An arginine on one of the target's helices sat at this site, surrounded in the starting model by antibody side chains. The target was a PDZ domain-containing protein from Caballeronia, possibly a single domain of it, and the binder was an antibody Fv. Nothing here was measured: all structures and effects were predicted.

Target: MRQDIEVGDHLLAINVEQKYNPADKAEAIGFNVRVIVTRHDGMPVRGSTLAEDSGELTGAHGPYTTVADAIAHGESWGRHFVARILGGAV

Starting design: VH: QVHLQQSGAELLRPGTSVKMSCKASGYTFTRYFIGWTKQRPGHGLEWIGDILPGYDVINYNEKFKGKATLTADKSSSTAYMQFSSLTSEDSAIYYCARLNLYGPVRFAMDYWGQGTSVTVSS VL: DIILTQDELSNPVTSGESVSISCRSSKSLVDGSGDIYLNWFLQRPGQSPQLLIYLLSNRLSGVSDRFSGSGSGTDFTLEISRVKAEDVGVYYCQQTWETRLTFGGGTKLEIK

Computed backbone of the complex, before any changes:
């Protein structure tokens, strides 16, 4: 599942992936999330980089329980990342 | 494996400057902030600032603006910190550390250099 | 600035006992997802700080399950069960809630 969220001049593409037990692929064990950050205007996010990739985000005890929870954590990552880049930028 | 190698100990006189280095290996140098901390006996750890190499994103603790200058050289994967107008209060161990923004270990200083000891004496 | 306050331990700890190390923040470190931007470090004598716990309660890979982080938005605890000689050092909390990072003053753990 994917949800897009706007943060000022940036777009967070929040991608949720269902995870399965590696020892039993029929067993669903929750959701991880991955965020791609871009700018609305097509300019680079950072230096010459057009998109930033959070990598796979997971919770303290493994995958998040619900899609909504995964999206919330993806949004949280994206907002903190953008704040960090803008804190010293331009 | 991620490694941060810092330059050797410095013994300096008051009023001079020092430039110390932090050479990074084992990861994409330009993707991660390199942060710097000061540790004086009795004062714990104090964040000086950080730099995102190659992108001119630099954050300073206000207390160190004008005192510290952070730079980086992409070609040698080396971050630098220069202190000016040294006083005895600058005598400390200075650490560099990688600030990881990316998951699963995120928003944490996950790898540290061994530290550079600076002693300022008359 | 976000001020992090750590209390001193009154006495050296007996090996094998449990200890709690406190950290208090002048500002809430919780965001809209419920993530809490507090990290814990150990600095052993003569060594660099090392990350133990990130985002309140996440142990870094390779960190013993004897270490446990917990808390609210402003009050945090690092629990160390069955304290060993290798746990001796200074423990620092750190916030990464905002760009200007701050550390607590540190809590020294000694074993008698």
């Amino acid at each position: 599942m994917r949800q897009d969220i706007e943060v000022g001049d940036h777009l967070l593409a929040i991608n949720v992936e269902q995870k399965y037990n590696p020892a039993d692929k029929a067993e669903a064990i929750g959701f991880n999330v991955r965020v791609i950050v871009t700018r609305h205007d097509g300019m680079p996010v950072r230096g010459s980089t057009l998109a930033e990739d959070s990598g796979e985000l997971t919770g303290a005890h493994g995958p998040y329980t619900t899609v909504a929870d995964a999206i919330a954590h993806g949004e949280s990552w994206g907002r903190h990342f953008v704040a960090r880049i803008l804190g010293g930028a331009v | 494996q991620v490694h941060l190698q810092q330059s050797g100990a410095e013994l300096l006189r008051p009023g001079t400057s020092v430039k110390m280095s932090c050479k990074a290996s084992g990861y994409t140098f330009t993707r991660y902030f390199i942060g710097w901390t000061k540790q004086r006996p009795g004062h714990g750890l104090e964040w000086i600032g950080d730099i995102l190499p190659g992108y001119d994103v630099i954050n300073y603790n206000e207390k160190f603006k004008g005192k510290a200058t952070l730079t980086a050289d992409k070609s040698s994967s080396t971050a630098y910190m220069q202190f000016s107008s040294l006083t005895s209060e600058d005598s400390a161990i200075y650490y560099c550390a990688r600030l990881n923004l990316y998951g699963p270990v995120r928003f944490a200083m996950d790898y540290w250099g061994q530290g550079t000891s600076v002693t300022v004496s008359s | 600035d976000i001020i992090l306050t750590q209390d001193e331990l009154s006495n050296p700890v007996t090996s094998g006992e449990s200890v709690s190390i406190s950290c208090r923040s002048s500002k809430s470190l919780v965001d809209g997802s419920g993530d809490i931007y507090l990290n814990w470090f150990l600095q052993r004598p003569g060594q660099s700080p090392q990350l133990l716990i990130y985002l309140l309660s996440n142990r870094l890979s390779g960190v013993s399950d004897r270490f446990s982080g917990s808390g609210s938005g402003t009050d945090f605890t690092l629990e160390i069960s069955r304290v060993k000689a290798e746990d001796v050092g200074v423990y620092y909390c750190q916030q990464t809630w905002e760009t200007r990072l701050t550390f607590g003053g540190g809590t020294k753990l000694e074993i008698k």

Numbering runs sequentially along each chain, and residues without a heavy-chain or light-chain label belong to the target. Each design was compared with its parent, the best design up to then.

The first design combined heavy-chain Y102S and P104G with light-chain S33N. The tyrosine had hydrogen-bonded to E52 and rested against S54, W77 and F81, the proline had grazed E56 and T58, and the serine had touched A72 and H73. The mutations seemed to hurt predicted binding badly. No reliable complex emerged, possibly because CDR-H3 lost both aromatic bulk and stiffness.

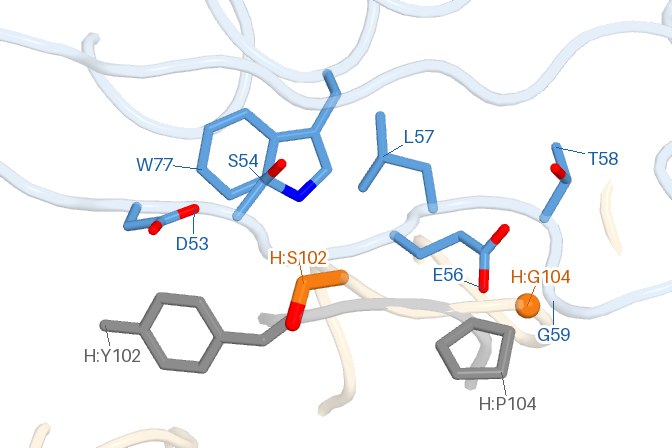
Heavy-chain Y102S and P104G near target S54, E56 and W77, with old side chains gray, new ones orange and target residues blue. Only one of the repeated predictions is pictured each time, with dashes for its possible hydrogen bonds; the discussion ignores those that don't recur across predictions.

Heavy-chain F33Y and R106F changed a ring lying against R84 and an arginine that touched L57 and hydrogen-bonded to Y64. Under this variant, the modelled interaction was strongly disfavoured. Its placement was uncertain, and either the added hydroxyl or the lost polar contact could have contributed.

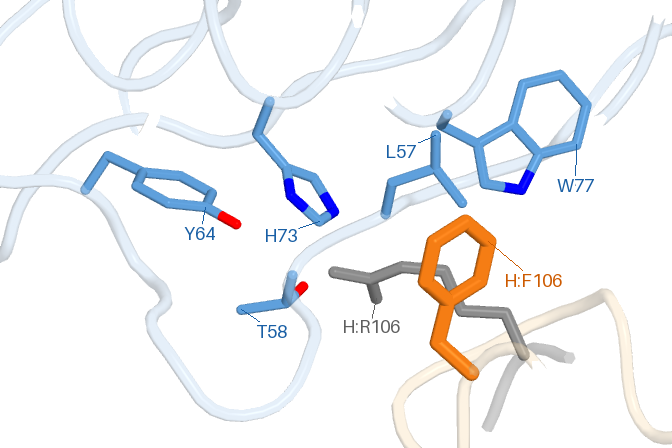
Heavy-chain R106F near target L57, Y64 and H73.

Heavy-chain R31W and R106L came with light-chain T99N. The arginines had hydrogen-bonded to the D53 backbone and Y64 respectively, and the threonine's backbone to R84. Carrying these, the binder was predicted to hold far more weakly than the parent. Tryptophan met R46, leucine kept L57, and asparagine added a bond to the A83 backbone, gains that perhaps could not replace the arginines' hydrogen bonds.

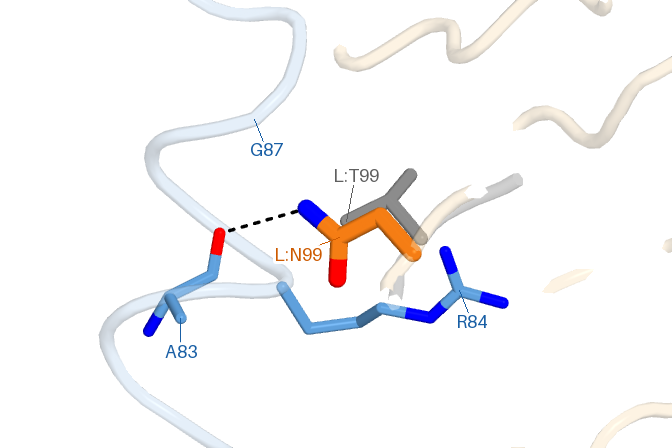
Light-chain T99N beside target A83, R84 and G87.

Heavy-chain F33S and light-chain Y37A removed the ring against R84 and a tyrosine hydrogen-bonded to S76 and H80. The predicted outcome was a large loss of affinity. No dependable pose was found; the small replacements probably left the helix poorly covered.

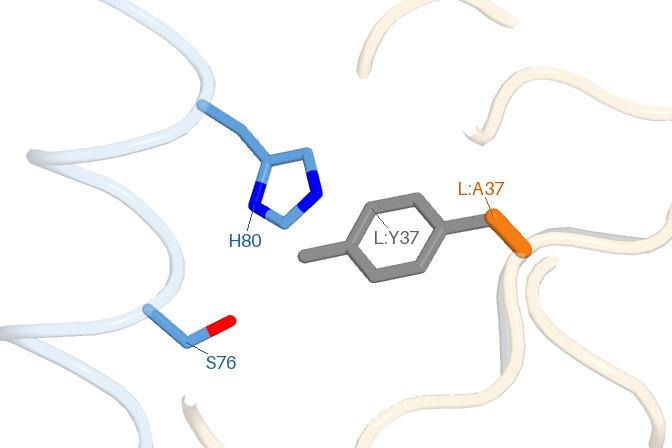
Light-chain Y37A near target S76 and H80, overlaid on the parent's pose.

Heavy-chain R106H and light-chain T99V revisited the arginine at L57 and Y64 and the threonine at R84. Together they made computed binding stronger, and this design became the parent. Histidine touched L57 and W77 and hydrogen-bonded to H73, while valine kept the backbone bond and nestled against A83 and R84. Light-chain D31 also gained a bond to H73. A compact polar ring and a small hydrophobe plausibly fitted the helix better, though their contributions were not separated.

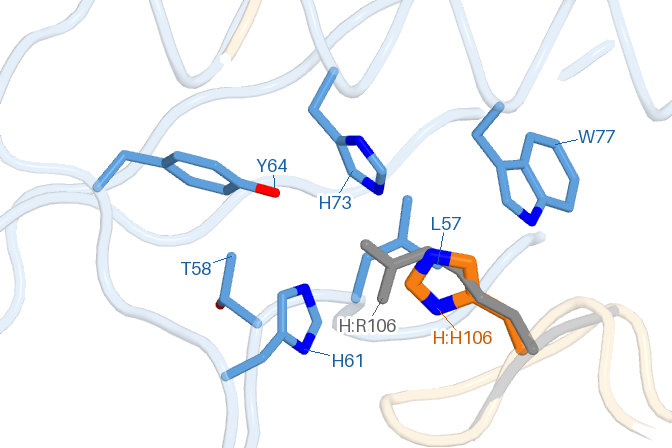
Heavy-chain R106H among target L57, H73 and W77.

Heavy-chain Y55D and H106D replaced that histidine and a tyrosine lying on R46 and G47, bonded to the R46 backbone. With both applied, predicted binding was roughly maintained, and the parent stayed. The first aspartate formed a salt bridge with R46 and the second kept the H73 bond, so polar contacts may have offset the lost ring packing.

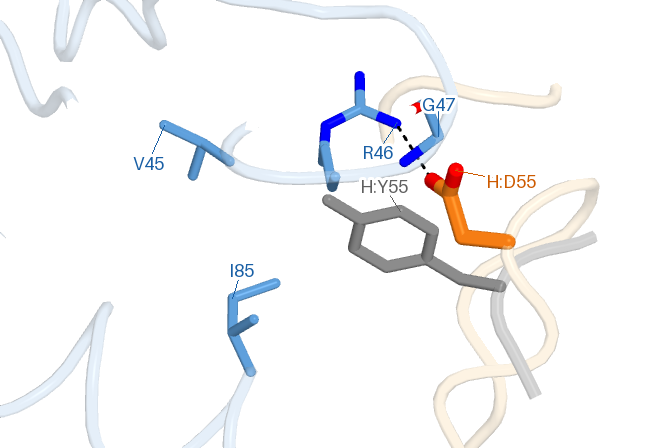
Heavy-chain Y55D beside target R46 and G47.

Heavy-chain T30E and L52I were joined by light-chain framework Y54N. The threonine's backbone had bonded to R46, the leucine had brushed R46 and I85, and the tyrosine had skimmed A60 and H61. These mutations seemed to help predicted binding and were carried forward. Glutamate only grazed R46, and the other replacements made no lasting contact. The benefit may have been indirect, since heavy-chain R31 gained a salt bridge and heavy-chain Y55 a hydrogen bond, both with E52.

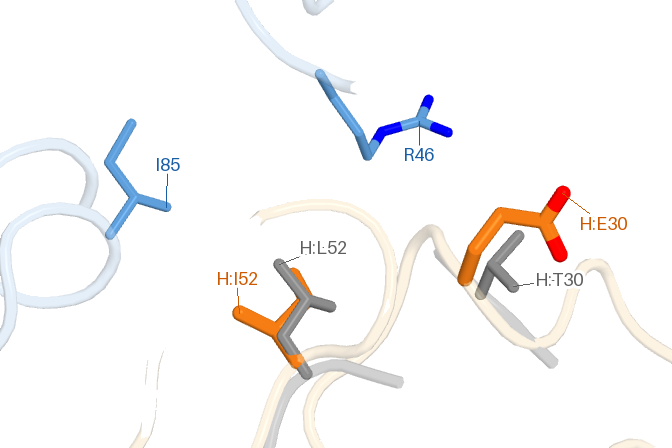
Heavy-chain T30E and L52I near target R46 and I85.

The next design carried heavy-chain G54H with light-chain Y37M and W97Q. The glycine had lain just within reach of R46 and G47; both aromatics had pressed on H80, with the tyrosine also touching H73 and bonding to S76. Under this variant, the modelled interaction was heavily disfavoured. Histidine reached S48 and T49 and both flexible replacements still met H80, but the S76 bond vanished, as did the heavy-chain H106 bond to H73. Flat rings may have suited H80 better.

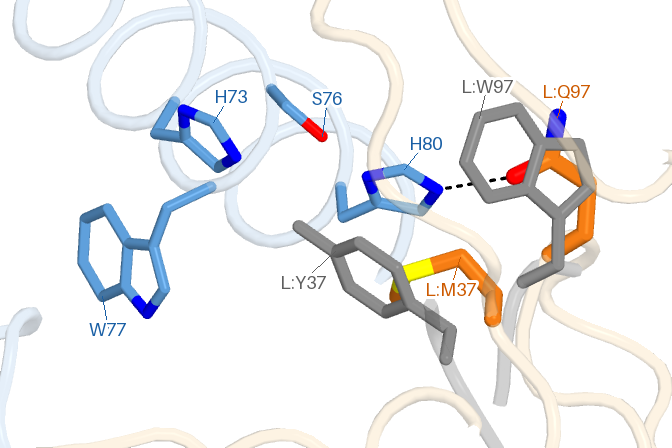
Light-chain Y37M and W97Q near target H73, S76 and H80.

Heavy-chain Y55D returned alongside heavy-chain L101Y and light-chain Y37L. The heavy-chain tyrosine now touched V45, R46, I85 and E52, the leucine met W77 and F81, and the light-chain tyrosine held H73, S76 and H80. Carrying these, the binder was expected to interact far more weakly than the parent. No convincing complex formed. Because the aspartate had been tolerated in an earlier parent, crowding at F81 or the lost S76 bond seemed likelier causes.

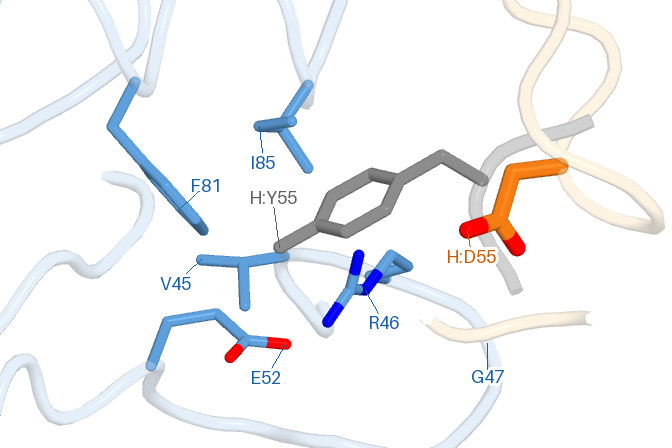
Heavy-chain Y55D near target V45, R46, E52 and I85.

Heavy-chain P104Y and light-chain G32I enlarged residues that had only skirted E56 and T58, and D69 and A72, respectively. The prediction was a steep loss of affinity. The newcomers merely brushed W77 and A72, while heavy-chain N59 and H106 lost their bonds to R84 and H73. Added bulk may have disturbed the loops.

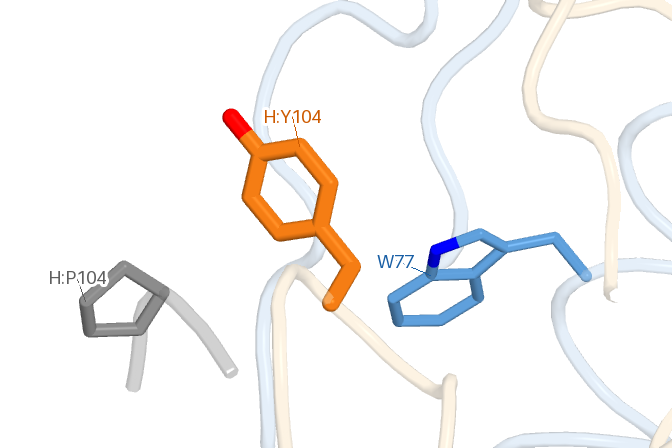
Heavy-chain P104Y near target W77, with the parent overlaid on the new pose.

Heavy-chain Y55H and P104D altered the tyrosine spanning V45, R46, E52 and I85 and the same lightly engaged proline. They made computed binding little different and were not kept. Histidine touched R46 and bonded to the I85 backbone, and aspartate reached G59, perhaps compensating for heavy-chain R31 losing its E52 salt bridge.

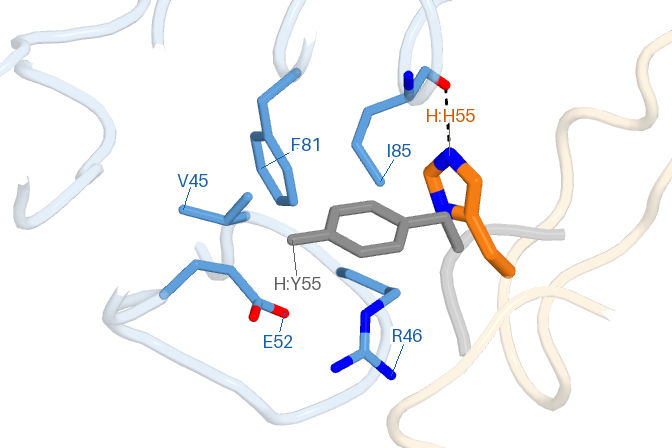
Heavy-chain Y55H near target R46, E52 and I85.

Heavy-chain F33E and L99I changed two residues resting on R84. With these applied, predicted binding was essentially maintained, leaving the parent in place. Glutamate lay along R84 and formed a salt bridge, whereas isoleucine scarcely reached it. Charge pairing apparently made up for reduced hydrophobic contact.

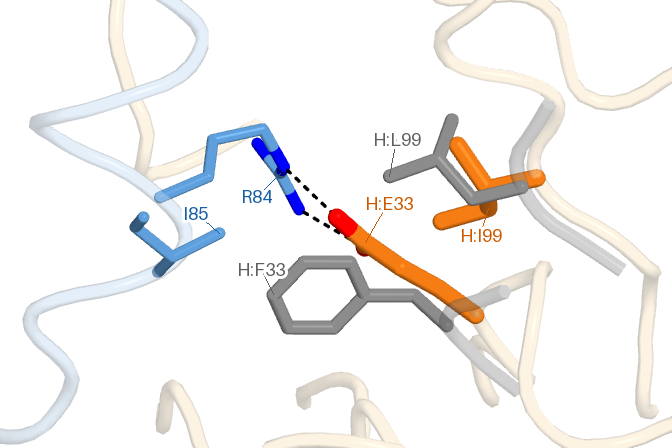
Heavy-chain F33E and L99I beside target R84 and I85.

Heavy-chain R31Y and Y55W replaced two partners of E52, both also touching R46; the arginine bonded to the D53 backbone too. The pair seemed not to matter much for predicted binding and was dropped. Tyrosine grazed R46 and tryptophan found no stable partner. Removing a positive charge beside R46 may have offset the losses, but the result cast doubt on the importance of the E52 contacts.

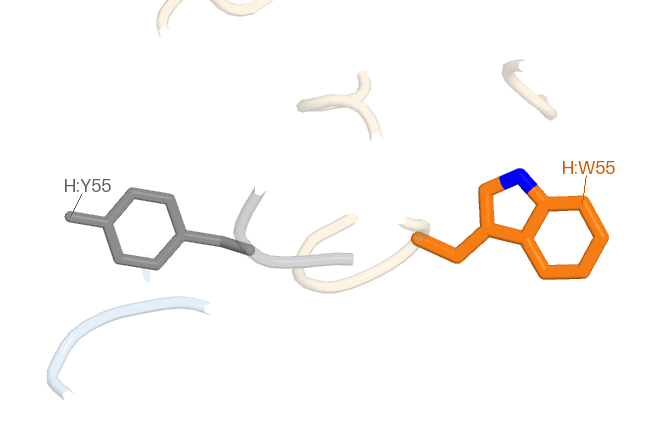
Heavy-chain Y55W, with the parent overlaid on the new pose and no target residue near enough to draw.

Heavy-chain R31K, G103D and H106V changed that arginine, a glycine paired backbone to backbone with S54, and the histidine against L57, H73 and W77. Under this variant, the modelled interaction was sharply disfavoured. The binder shifted: lysine disengaged, aspartate skimmed E56 to T58, and valine moved to A60. Losing the S54 and H73 bonds plausibly unseated CDR-H3.

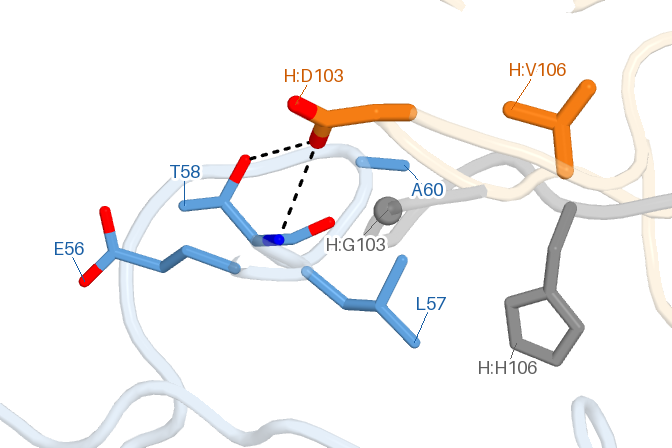
Heavy-chain H106V and G103D near target E56, L57, T58 and A60, with the parent overlaid on the new pose.

Heavy-chain G54A and light-chain G34P replaced one glycine brushing R46 and G47 and another whose backbone bonded to H61. Carrying both, the binder was predicted to interact more weakly than the parent. Alanine added no contact, and proline, which lacks a backbone NH, settled on A72, H73 and S76 instead. Heavy-chain D50, N59 and L99 lost contacts with R84, suggesting that the change spread across the interface.

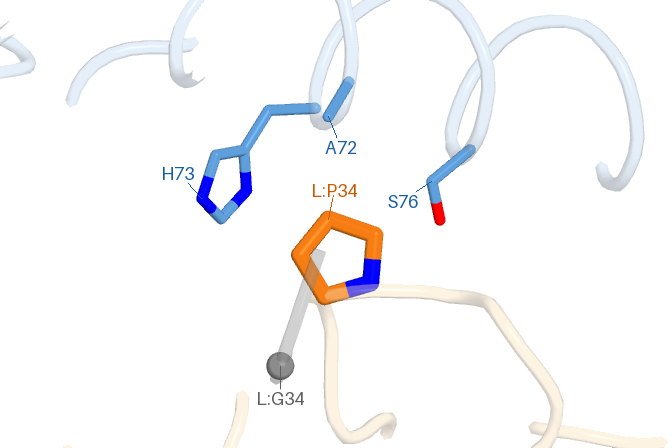
Light-chain G34P against target A72, H73 and S76, with the parent overlaid on the new pose.

Heavy-chain N59R and F107G replaced an asparagine that bonded to the R84 backbone and touched G87, and a ring contacting W77, H80, F81 and R84. The predicted outcome was a major loss of affinity. No trustworthy pose remained, perhaps owing to a central cavity or repulsion from R84.

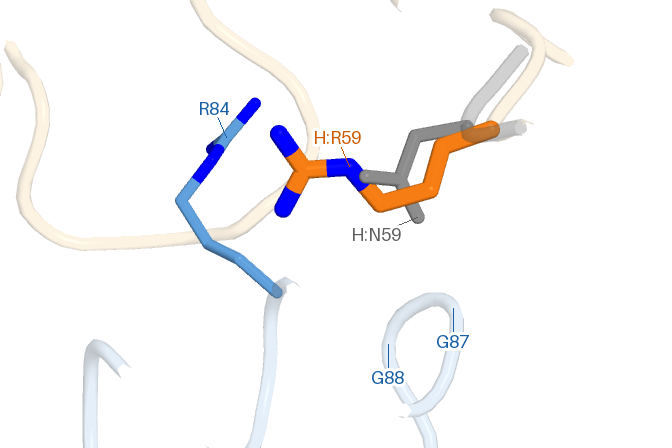
Heavy-chain N59R near target R84, G87 and G88, overlaid on the parent's pose.

The best design overall carried heavy-chain T30E, L52I and R106H with light-chain Y54N and T99V. It had a confidently modelled interface and was predicted to bind far better than the start.

Final design: VH: QVHLQQSGAELLRPGTSVKMSCKASGYTFERYFIGWTKQRPGHGLEWIGDIIPGYDVINYNEKFKGKATLTADKSSSTAYMQFSSLTSEDSAIYYCARLNLYGPVHFAMDYWGQGTSVTVSS VL: DIILTQDELSNPVTSGESVSISCRSSKSLVDGSGDIYLNWFLQRPGQSPQLLINLLSNRLSGVSDRFSGSGSGTDFTLEISRVKAEDVGVYYCQQTWEVRLTFGGGTKLEIK

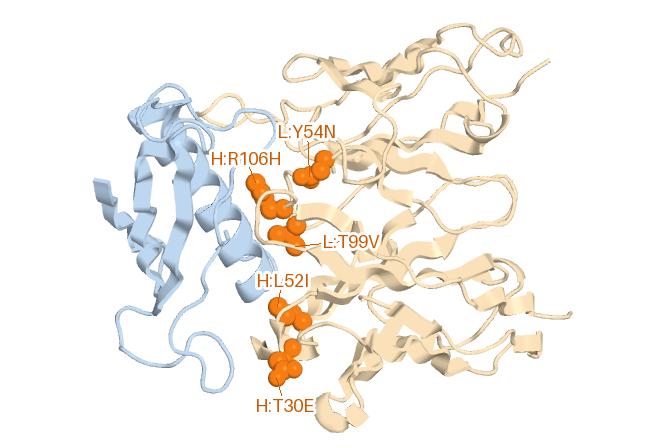
The final complex, with the target pale blue, the binder pale orange and side chains differing from the start as orange spheres.

Because mutations always came in groups, preferences at single positions remained inferences. The predictions favoured covering the helical face from H73 to R84. Around W77, H80 and F81, that meant retaining heavy-chain L101 and the aromatics heavy-chain Y102 and F107 and light-chain Y37 and W97. At H73, they favoured a hydrogen-bonding side chain, histidine or aspartate, at heavy-chain 106, supported by light-chain D31 and D35. R84 was served by acidic heavy-chain D50, polar heavy-chain N59, phenylalanine or glutamate at heavy-chain 33, and a small hydrophobe at light-chain 99.

The edge near R46 accepted varied side chains at heavy-chain 55. The predictions argued against stripping the central aromatics, placing hydrophobes at heavy-chain 106, adding positive charge beside R84, or replacing the loop glycines at heavy-chain 54 and 103 and light-chain 32 and 34.